Q: The target is an ATPase from Bacteroidota, possibly just one domain of it: MKFNFKKVTTLAIALFAISSIKAQSAEITDSVLVNGNCGMCKSAIEKSAKEAGASYASWDKKTKVLNLKFDPATTSQEQIEKKVAARGYDTQNFKATDEAYEKLSACCHYDRKSTIFEKQ

The starting antibody Fv, numbered sequentially along each chain, is: VH: QVQLVQSGAEVKKPGASVKVSCKASGYTFTESPMHWVRQAPGQRLEWMGDISLSSSGVGYNQKFKGRVTITRDTSASTAYMELSSLRSEDTAVYYCARFDDDLFDSWGQGTLVTVSS VL: DIVMTQSPLSLPVTPGEPASISCRSRQSLLLSDGESFLAWYLQKPGQSPQLLIYKAFERASGVPDRFSGSGSGTDFTLKISRVEAEDVGVYYCFQSYEMPLTFGGGTKLEIK

The two are predicted to dock like this:
Amino acid sequence: MKFNFKKVTTLAIALFAISSIKAQSAEITDSVLVNGNCGMCKSAIEKSAKEAGASYASWDKKTKVLNLKFDPATTSQEQIEKKVAARGYDTQNFKATDEAYEKLSACCHYDRKSTIFEKQ
Amino acid sequence: QVQLVQSGAEVKKPGASVKVSCKASGYTFTESPMHWVRQAPGQRLEWMGDISLSSSGVGYNQKFKGRVTITRDTSASTAYMELSSLRSEDTAVYYCARFDDDLFDSWGQGTLVTVSS
Amino acid sequence: DIVMTQSPLSLPVTPGEPASISCRSRQSLLLSDGESFLAWYLQKPGQSPQLLIYKAFERASGVPDRFSGSGSGTDFTLKISRVEAEDVGVYYCFQSYEMPLTFGGGTKLEIK
Repeated sequence: MKFNFKKVTTLAIALFAISSIKAQSAEITDSVLVNGNCGMCKSAIEKSAKEAGASYASWDKKTKVLNLKFDPATTSQEQIEKKVAARGYDTQNFKATDEAYEKLSACCHYDRKSTIFEKQ
Repeated sequence: QVQLVQSGAEVKKPGASVKVSCKASGYTFTESPMHWVRQAPGQRLEWMGDISLSSSGVGYNQKFKGRVTITRDTSASTAYMELSSLRSEDTAVYYCARFDDDLFDSWGQGTLVTVSS
Repeated sequence: DIVMTQSPLSLPVTPGEPASISCRSRQSLLLSDGESFLAWYLQKPGQSPQLLIYKAFERASGVPDRFSGSGSGTDFTLKISRVEAEDVGVYYCFQSYEMPLTFGGGTKLEIK
């Protein structure tokens, strides 16, 4: 009886410690370049990133940086970028189709020949 | 100093087309998109579409699908909106407006289009 | 489409007294930086619309400080602390959060 209680108690502590470590590393902070011009681009890019599973998404129209937080167990930078690109916005690693880009409002038609993605 | 001057009032019959011009001055025409907004009597302002004056992109409100054409002549600093297959419900004041920093910051004087049989 | 609903539709006001106009959007207009993409326009009789307030609370250049905006997300208010005769017209809220761009139904401010 006492020996079995010690084993169960030790296992419970180990499971609790493992769960705590896992929860603490659940989100990562990341950034990626996304092309765009205006506040409507900002709203669309951030909404698409959140729909793809980001818990936090903030795009800056001057720097073109999309700042992200997400749980790598549920999504990835790749999945987020693909969702943003599907909406019509070229990202660092994934280009929008011509069709998706052309469907953007006129104010969101950024110059696709821009070299903002120099680190690719 | 920014001015948007529109063409004069028009009277049209149902089924006709109308083309409204908007001449810009006091700024670099290609810097900001041009939008078209209408207002029927006693009704709210209604966005019709826009044109990027630096790229060739145009956007339309789906409500007007197939009836609105927005164009530009950069050498004349002039934007155009054409509405076809006119109905009496298209009687409205039509505005051009400059869209800058996510706002309509300058408006034309408006063009009254009356559609009556 | 983001439906914008204003109240009241008509607002008779005694000069010198305050006025308050409400606007509600069917969807949040809030961005990650805490700004709401909501503006207020005044259309005076016989004139084109003119910008009063942007980002829910920022006054446009030349707009008197008796005009103020408040609210965030879906609920917004325009206030005039002391109405003057020149304030007569129709007030529209406007969202630039997404296409199609949409306006509220308008509030007609009148002097009684």

A: All structures and outcomes here are model predictions rather than measurements.

Q: The first step is heavy-chain S52I in CDR-H2, where serine rests against target Ala106. What is the expected outcome for binding?

A: Likely impaired relative to the start, which stays the lead. No reliable pose emerges, so contacts offer no explanation, though branched isoleucine may be too bulky here.

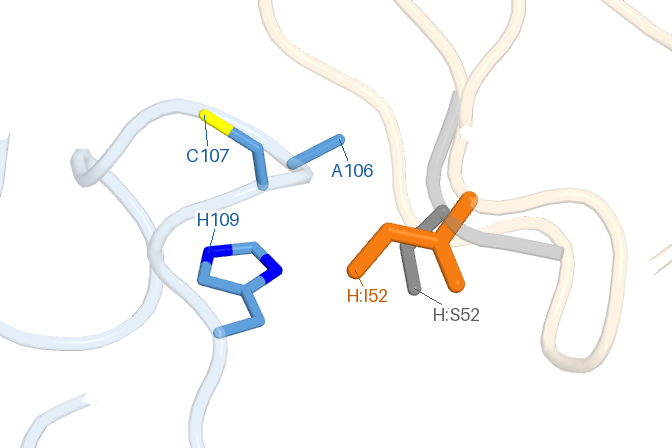
Heavy-chain S52I near target Ala106, Cys107 and His109, with the old side chain gray, the new one orange and target residues blue. The close-ups each come from a single predicted structure, whose polar contacts are dashed; only those that persist from model to model count as bonds in the text.

Q: Light-chain Leu31 in CDR-L1 lies against target Lys42 and Ser43. Does L31V weaken or strengthen binding?

A: It strengthens predicted binding greatly and becomes the current lead. Valine touches the same residues, so contacts don't explain the gain. A shorter side chain may sit more comfortably against this helix.

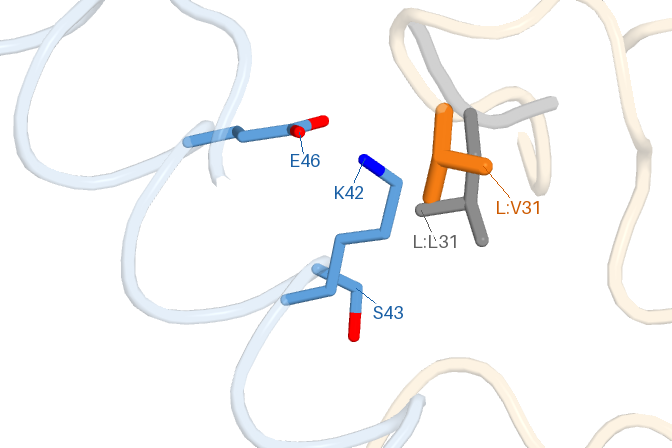
Light-chain L31V beside target Lys42, Ser43 and Glu46.

Q: Next door, light-chain Ser32 hydrogen-bonds to target Lys42, Glu46 and Ser58. Would swapping in S32M be an upgrade?

A: No, a large predicted downgrade. Methionine keeps a backbone hydrogen bond to target Glu46 and lies along the strand from Tyr56 to Ser58, but loses the side-chain hydrogen bonds. Nonpolar contact apparently cannot replace them.

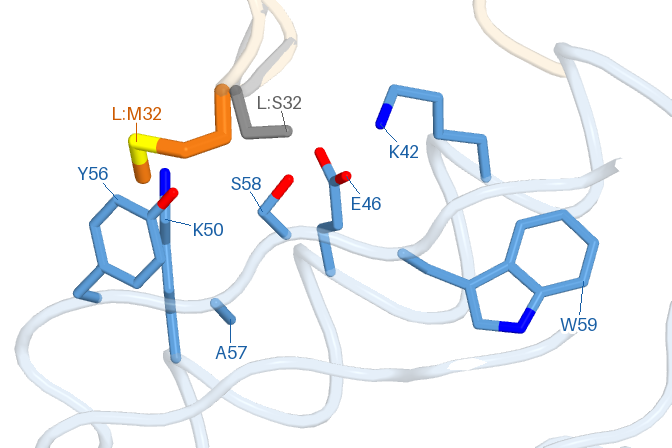
Light-chain S32M with target Lys42, Glu46 and Tyr56 to Trp59.

Q: Heavy-chain Asp101 in CDR-H3 forms a salt bridge with target Lys61. Is binding preserved with heavy-chain D101L + light-chain S32R, which also replaces that hydrogen-bonding serine?

A: No, it's predicted to fall sharply, with no trustworthy pose. Leucine cannot form a salt bridge and arginine may crowd the serine's site, but this step cannot separate their effects.

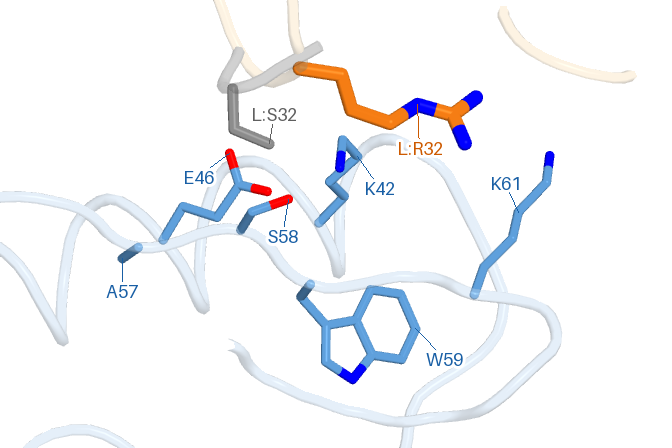
Light-chain S32R, laid onto the earlier design's pose, near target Lys42, Glu46, Ser58 and Lys61.

Q: Heavy-chain Asp102 hydrogen-bonds to the backbone of target Gly39. What is expected from heavy-chain D101Q + D102Y, replacing it and its salt-bridging neighbor?

A: Binding is likely impaired relative to the current lead. Glutamine keeps a hydrogen bond to target Lys61 without the charge pairing, and tyrosine only grazes Gly39. Either could be costly, and a new contact between light-chain Phe37 and target Ser43 doesn't compensate.

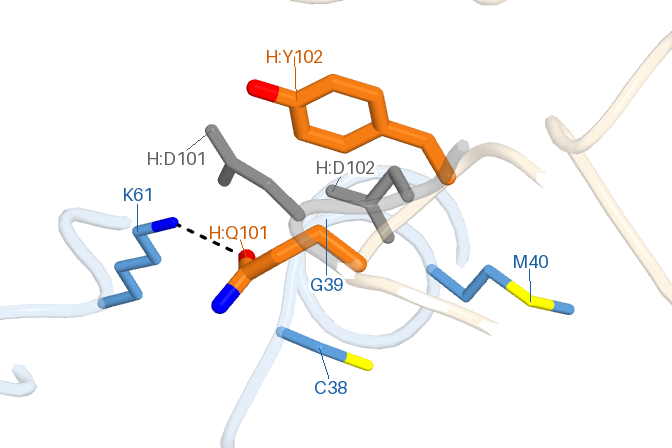
Heavy-chain D101Q + D102Y with target Cys38, Gly39, Met40 and Lys61.

Q: Light-chain Glu98 in CDR-L3 makes a salt bridge with target Lys47. Does light-chain S32Y + E98D, changing it along with the hydrogen-bonding serine, weaken or strengthen binding?

A: It weakens predicted binding greatly, leaving no dependable pose. Tyrosine may be too large for the serine's site, or aspartate too short to reach the lysine.

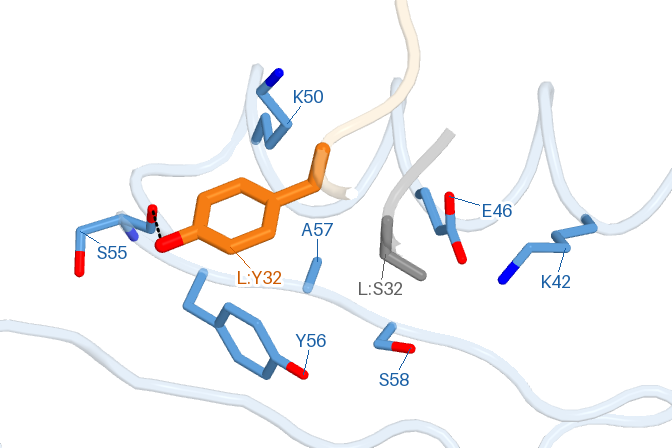
Light-chain S32Y near target Lys42, Glu46 and Ser55 to Ser58.

Q: Heavy-chain Ile51 only brushes target Ala106, as light-chain Leu101 does target Met40. Would heavy-chain I51M + light-chain L101N be an upgrade?

A: No, more of a wash in the predictions, so the current lead stays. Both contacts remain marginal, which may explain the tolerance, though heavy-chain Asp102 stops packing against target Gly39.

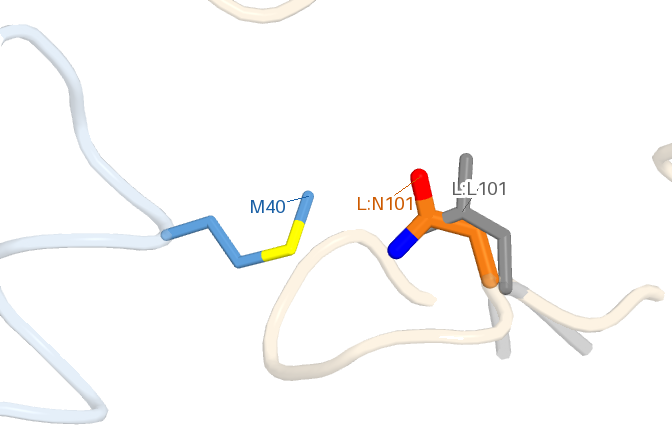
Light-chain L101N beside target Met40.

Q: Is binding preserved with light-chain S32R alone, replacing the serine bonded to target Lys42, Glu46 and Ser58?

A: No, it's expected to drop steeply, and the pose is unresolved. This mutation is therefore enough for a large loss. Arginine can hydrogen-bond, but its length, or its charge near target Lys42, probably suits the site poorly.

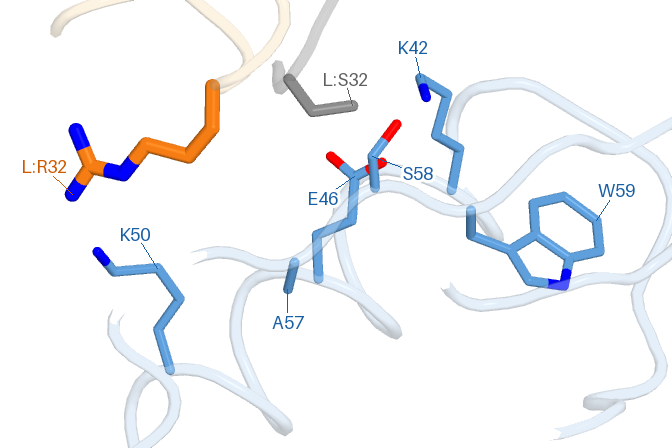
Light-chain S32R among target Lys42, Glu46, Lys50 and Ser58.

Q: Light-chain Phe37 in CDR-L1 rests on target Gly39. What is expected from light-chain S32R + F37Y, changing both it and that serine?

A: Binding is likely much impaired, again without a credible pose. Arginine alone already causes a large loss, so this says little about tyrosine except that it brings no rescue.

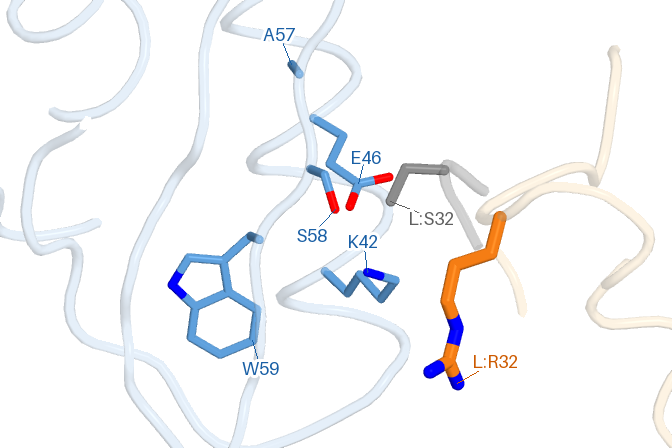
Light-chain S32R, laid onto the earlier design's pose, near target Lys42, Glu46 and Ser58.

Q: Light-chain Leu101 in CDR-L3 makes only glancing contact with target Met40. Does L101F weaken or strengthen binding?

A: It weakens it in the model. The ring does press against target Met40, but heavy-chain Phe99 loses that contact, and heavy-chain Asp102 stops packing against target Gly39. The added bulk seems to displace an existing partner.

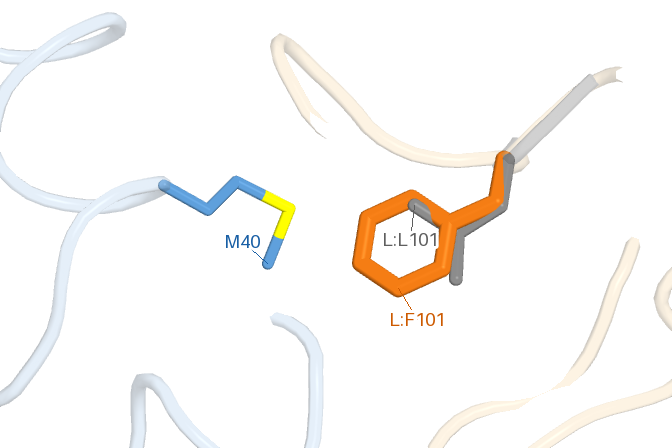
Light-chain L101F beside target Met40.

Q: In CDR-H2, heavy-chain Asp50 contacts target Ala106, while heavy-chain Gly57 skims target Ala106 and His109. Suppose someone swapped in D50E + G57F. Would that be an upgrade?

A: Yes, a predicted upgrade, and the pair joins the current lead. Glutamate contacts target Ser105 and Ala106, hydrogen-bonding to the latter's backbone, and phenylalanine covers Leu104, Ser105, Ala106 and His109. Light-chain Phe37 also gains target Ser43. Longer reach and filled space plausibly help, though neither mutation can be credited alone.

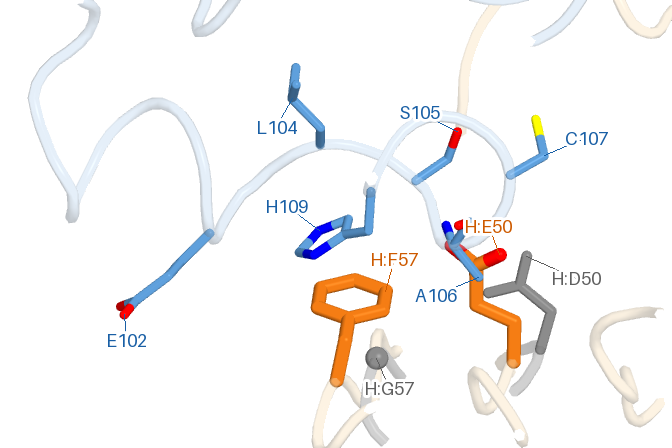
Heavy-chain D50E + G57F with target Leu104 to Cys107 and His109.

Q: Light-chain Met99 in CDR-L3 nestles against target Met40 and Ser105. Is binding preserved in the M99H variant?

A: No, the model has it greatly reduced. Histidine touches the same residues, so contacts don't account for this. A rigid, polar ring may fit worse than flexible, nonpolar methionine.

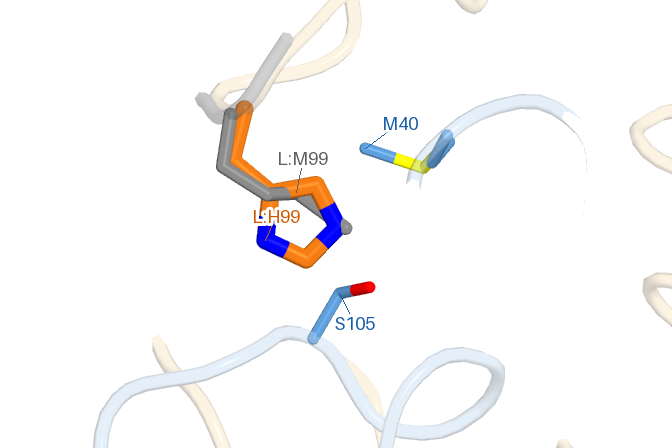
Light-chain M99H with target Met40 and Ser105.

Q: Heavy-chain Phe99 leans on target Met40, and light-chain Tyr97 contacts target Ser43, also hydrogen-bonding to it through its backbone. What is expected from heavy-chain F99K + light-chain Y97W?

A: Binding is likely impaired relative to the current lead. Tryptophan keeps the contacts with target Ser43 and adds Lys47, while lysine leaves Met40 and only grazes Cys107. Losing that hydrophobic contact is a plausible cause, but it isn't isolated.

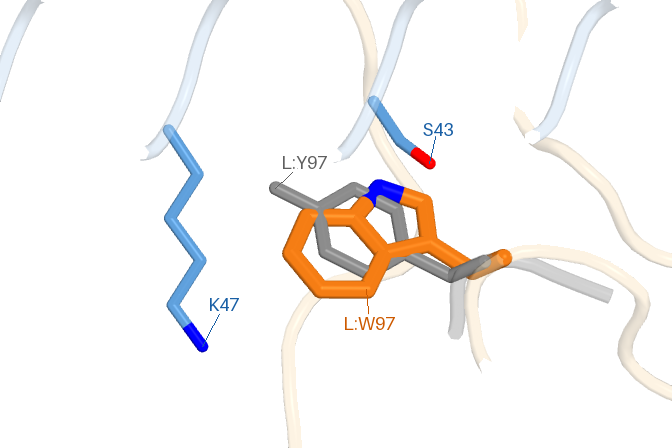
Light-chain Y97W with target Ser43 and Lys47.

Q: Heavy-chain Pro33 in CDR-H1 touches target Ala106 and Cys107, and heavy-chain Asp102 now hydrogen-bonds to the backbone of target Gly39 and Met40. Does P33V + D102T weaken or strengthen binding?

A: It strengthens computed binding and becomes the current lead. Valine keeps proline's contacts. Threonine rests on target Gly39 without aspartate's hydrogen bonds, while heavy-chain Asp101 gains one to that glycine's backbone. This rearrangement may help, but either mutation could be responsible.

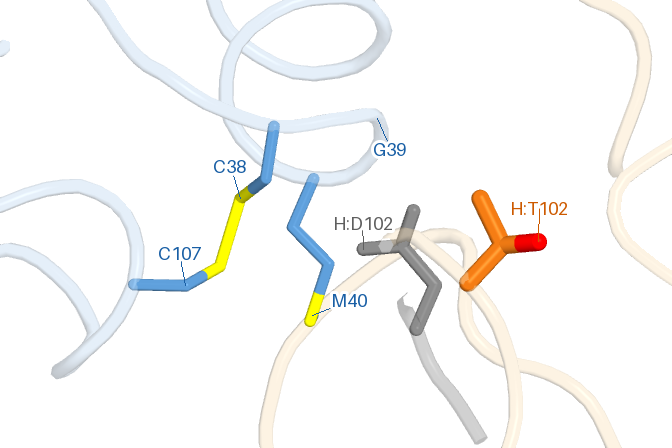
Heavy-chain D102T with target Cys38, Gly39, Met40 and Cys107.

Q: Which design is best overall?

A: The one carrying light-chain L31V and heavy-chain P33V + D50E + G57F + D102T. It has a confidently modelled interface and is predicted to bind far better than the start: VH: QVQLVQSGAEVKKPGASVKVSCKASGYTFTESVMHWVRQAPGQRLEWMGEISLSSSFVGYNQKFKGRVTITRDTSASTAYMELSSLRSEDTAVYYCARFDDTLFDSWGQGTLVTVSS VL: DIVMTQSPLSLPVTPGEPASISCRSRQSLLVSDGESFLAWYLQKPGQSPQLLIYKAFERASGVPDRFSGSGSGTDFTLKISRVEAEDVGVYYCFQSYEMPLTFGGGTKLEIK

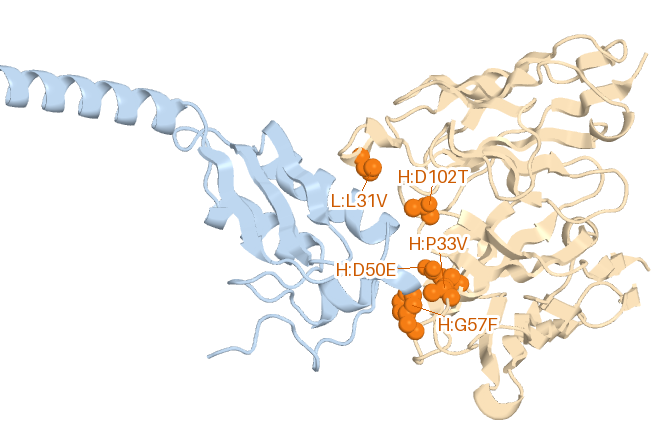
The final complex, with the target pale blue, the binder pale orange and side chains that differ from the start as orange spheres.

Q: What does this target want from a binder?

A: Along the target's Lys42 to Lys47 helix, the predictions favor compact valine at light-chain 31 and small, hydrogen-bonding serine at light-chain 32. Around target Met40 they favor nonpolar partners, light-chain Met99 and probably heavy-chain Phe99. The best design also keeps light-chain Phe37 and Tyr97 against target Ser43, and two salt bridges, heavy-chain Asp101 to target Lys61 and light-chain Glu98 to target Lys47, though none of these is changed alone.

Near target Ala106 and Gly39, the favored heavy-chain changes come in pairs: a longer acid at 50 with an aromatic ring at 57, and small branched side chains at 33 and 102.

Above all, the predictions favor avoiding larger residues at light-chain 32 and histidine at light-chain 99. Isoleucine at heavy-chain 52 and phenylalanine at light-chain 101 are also disfavored.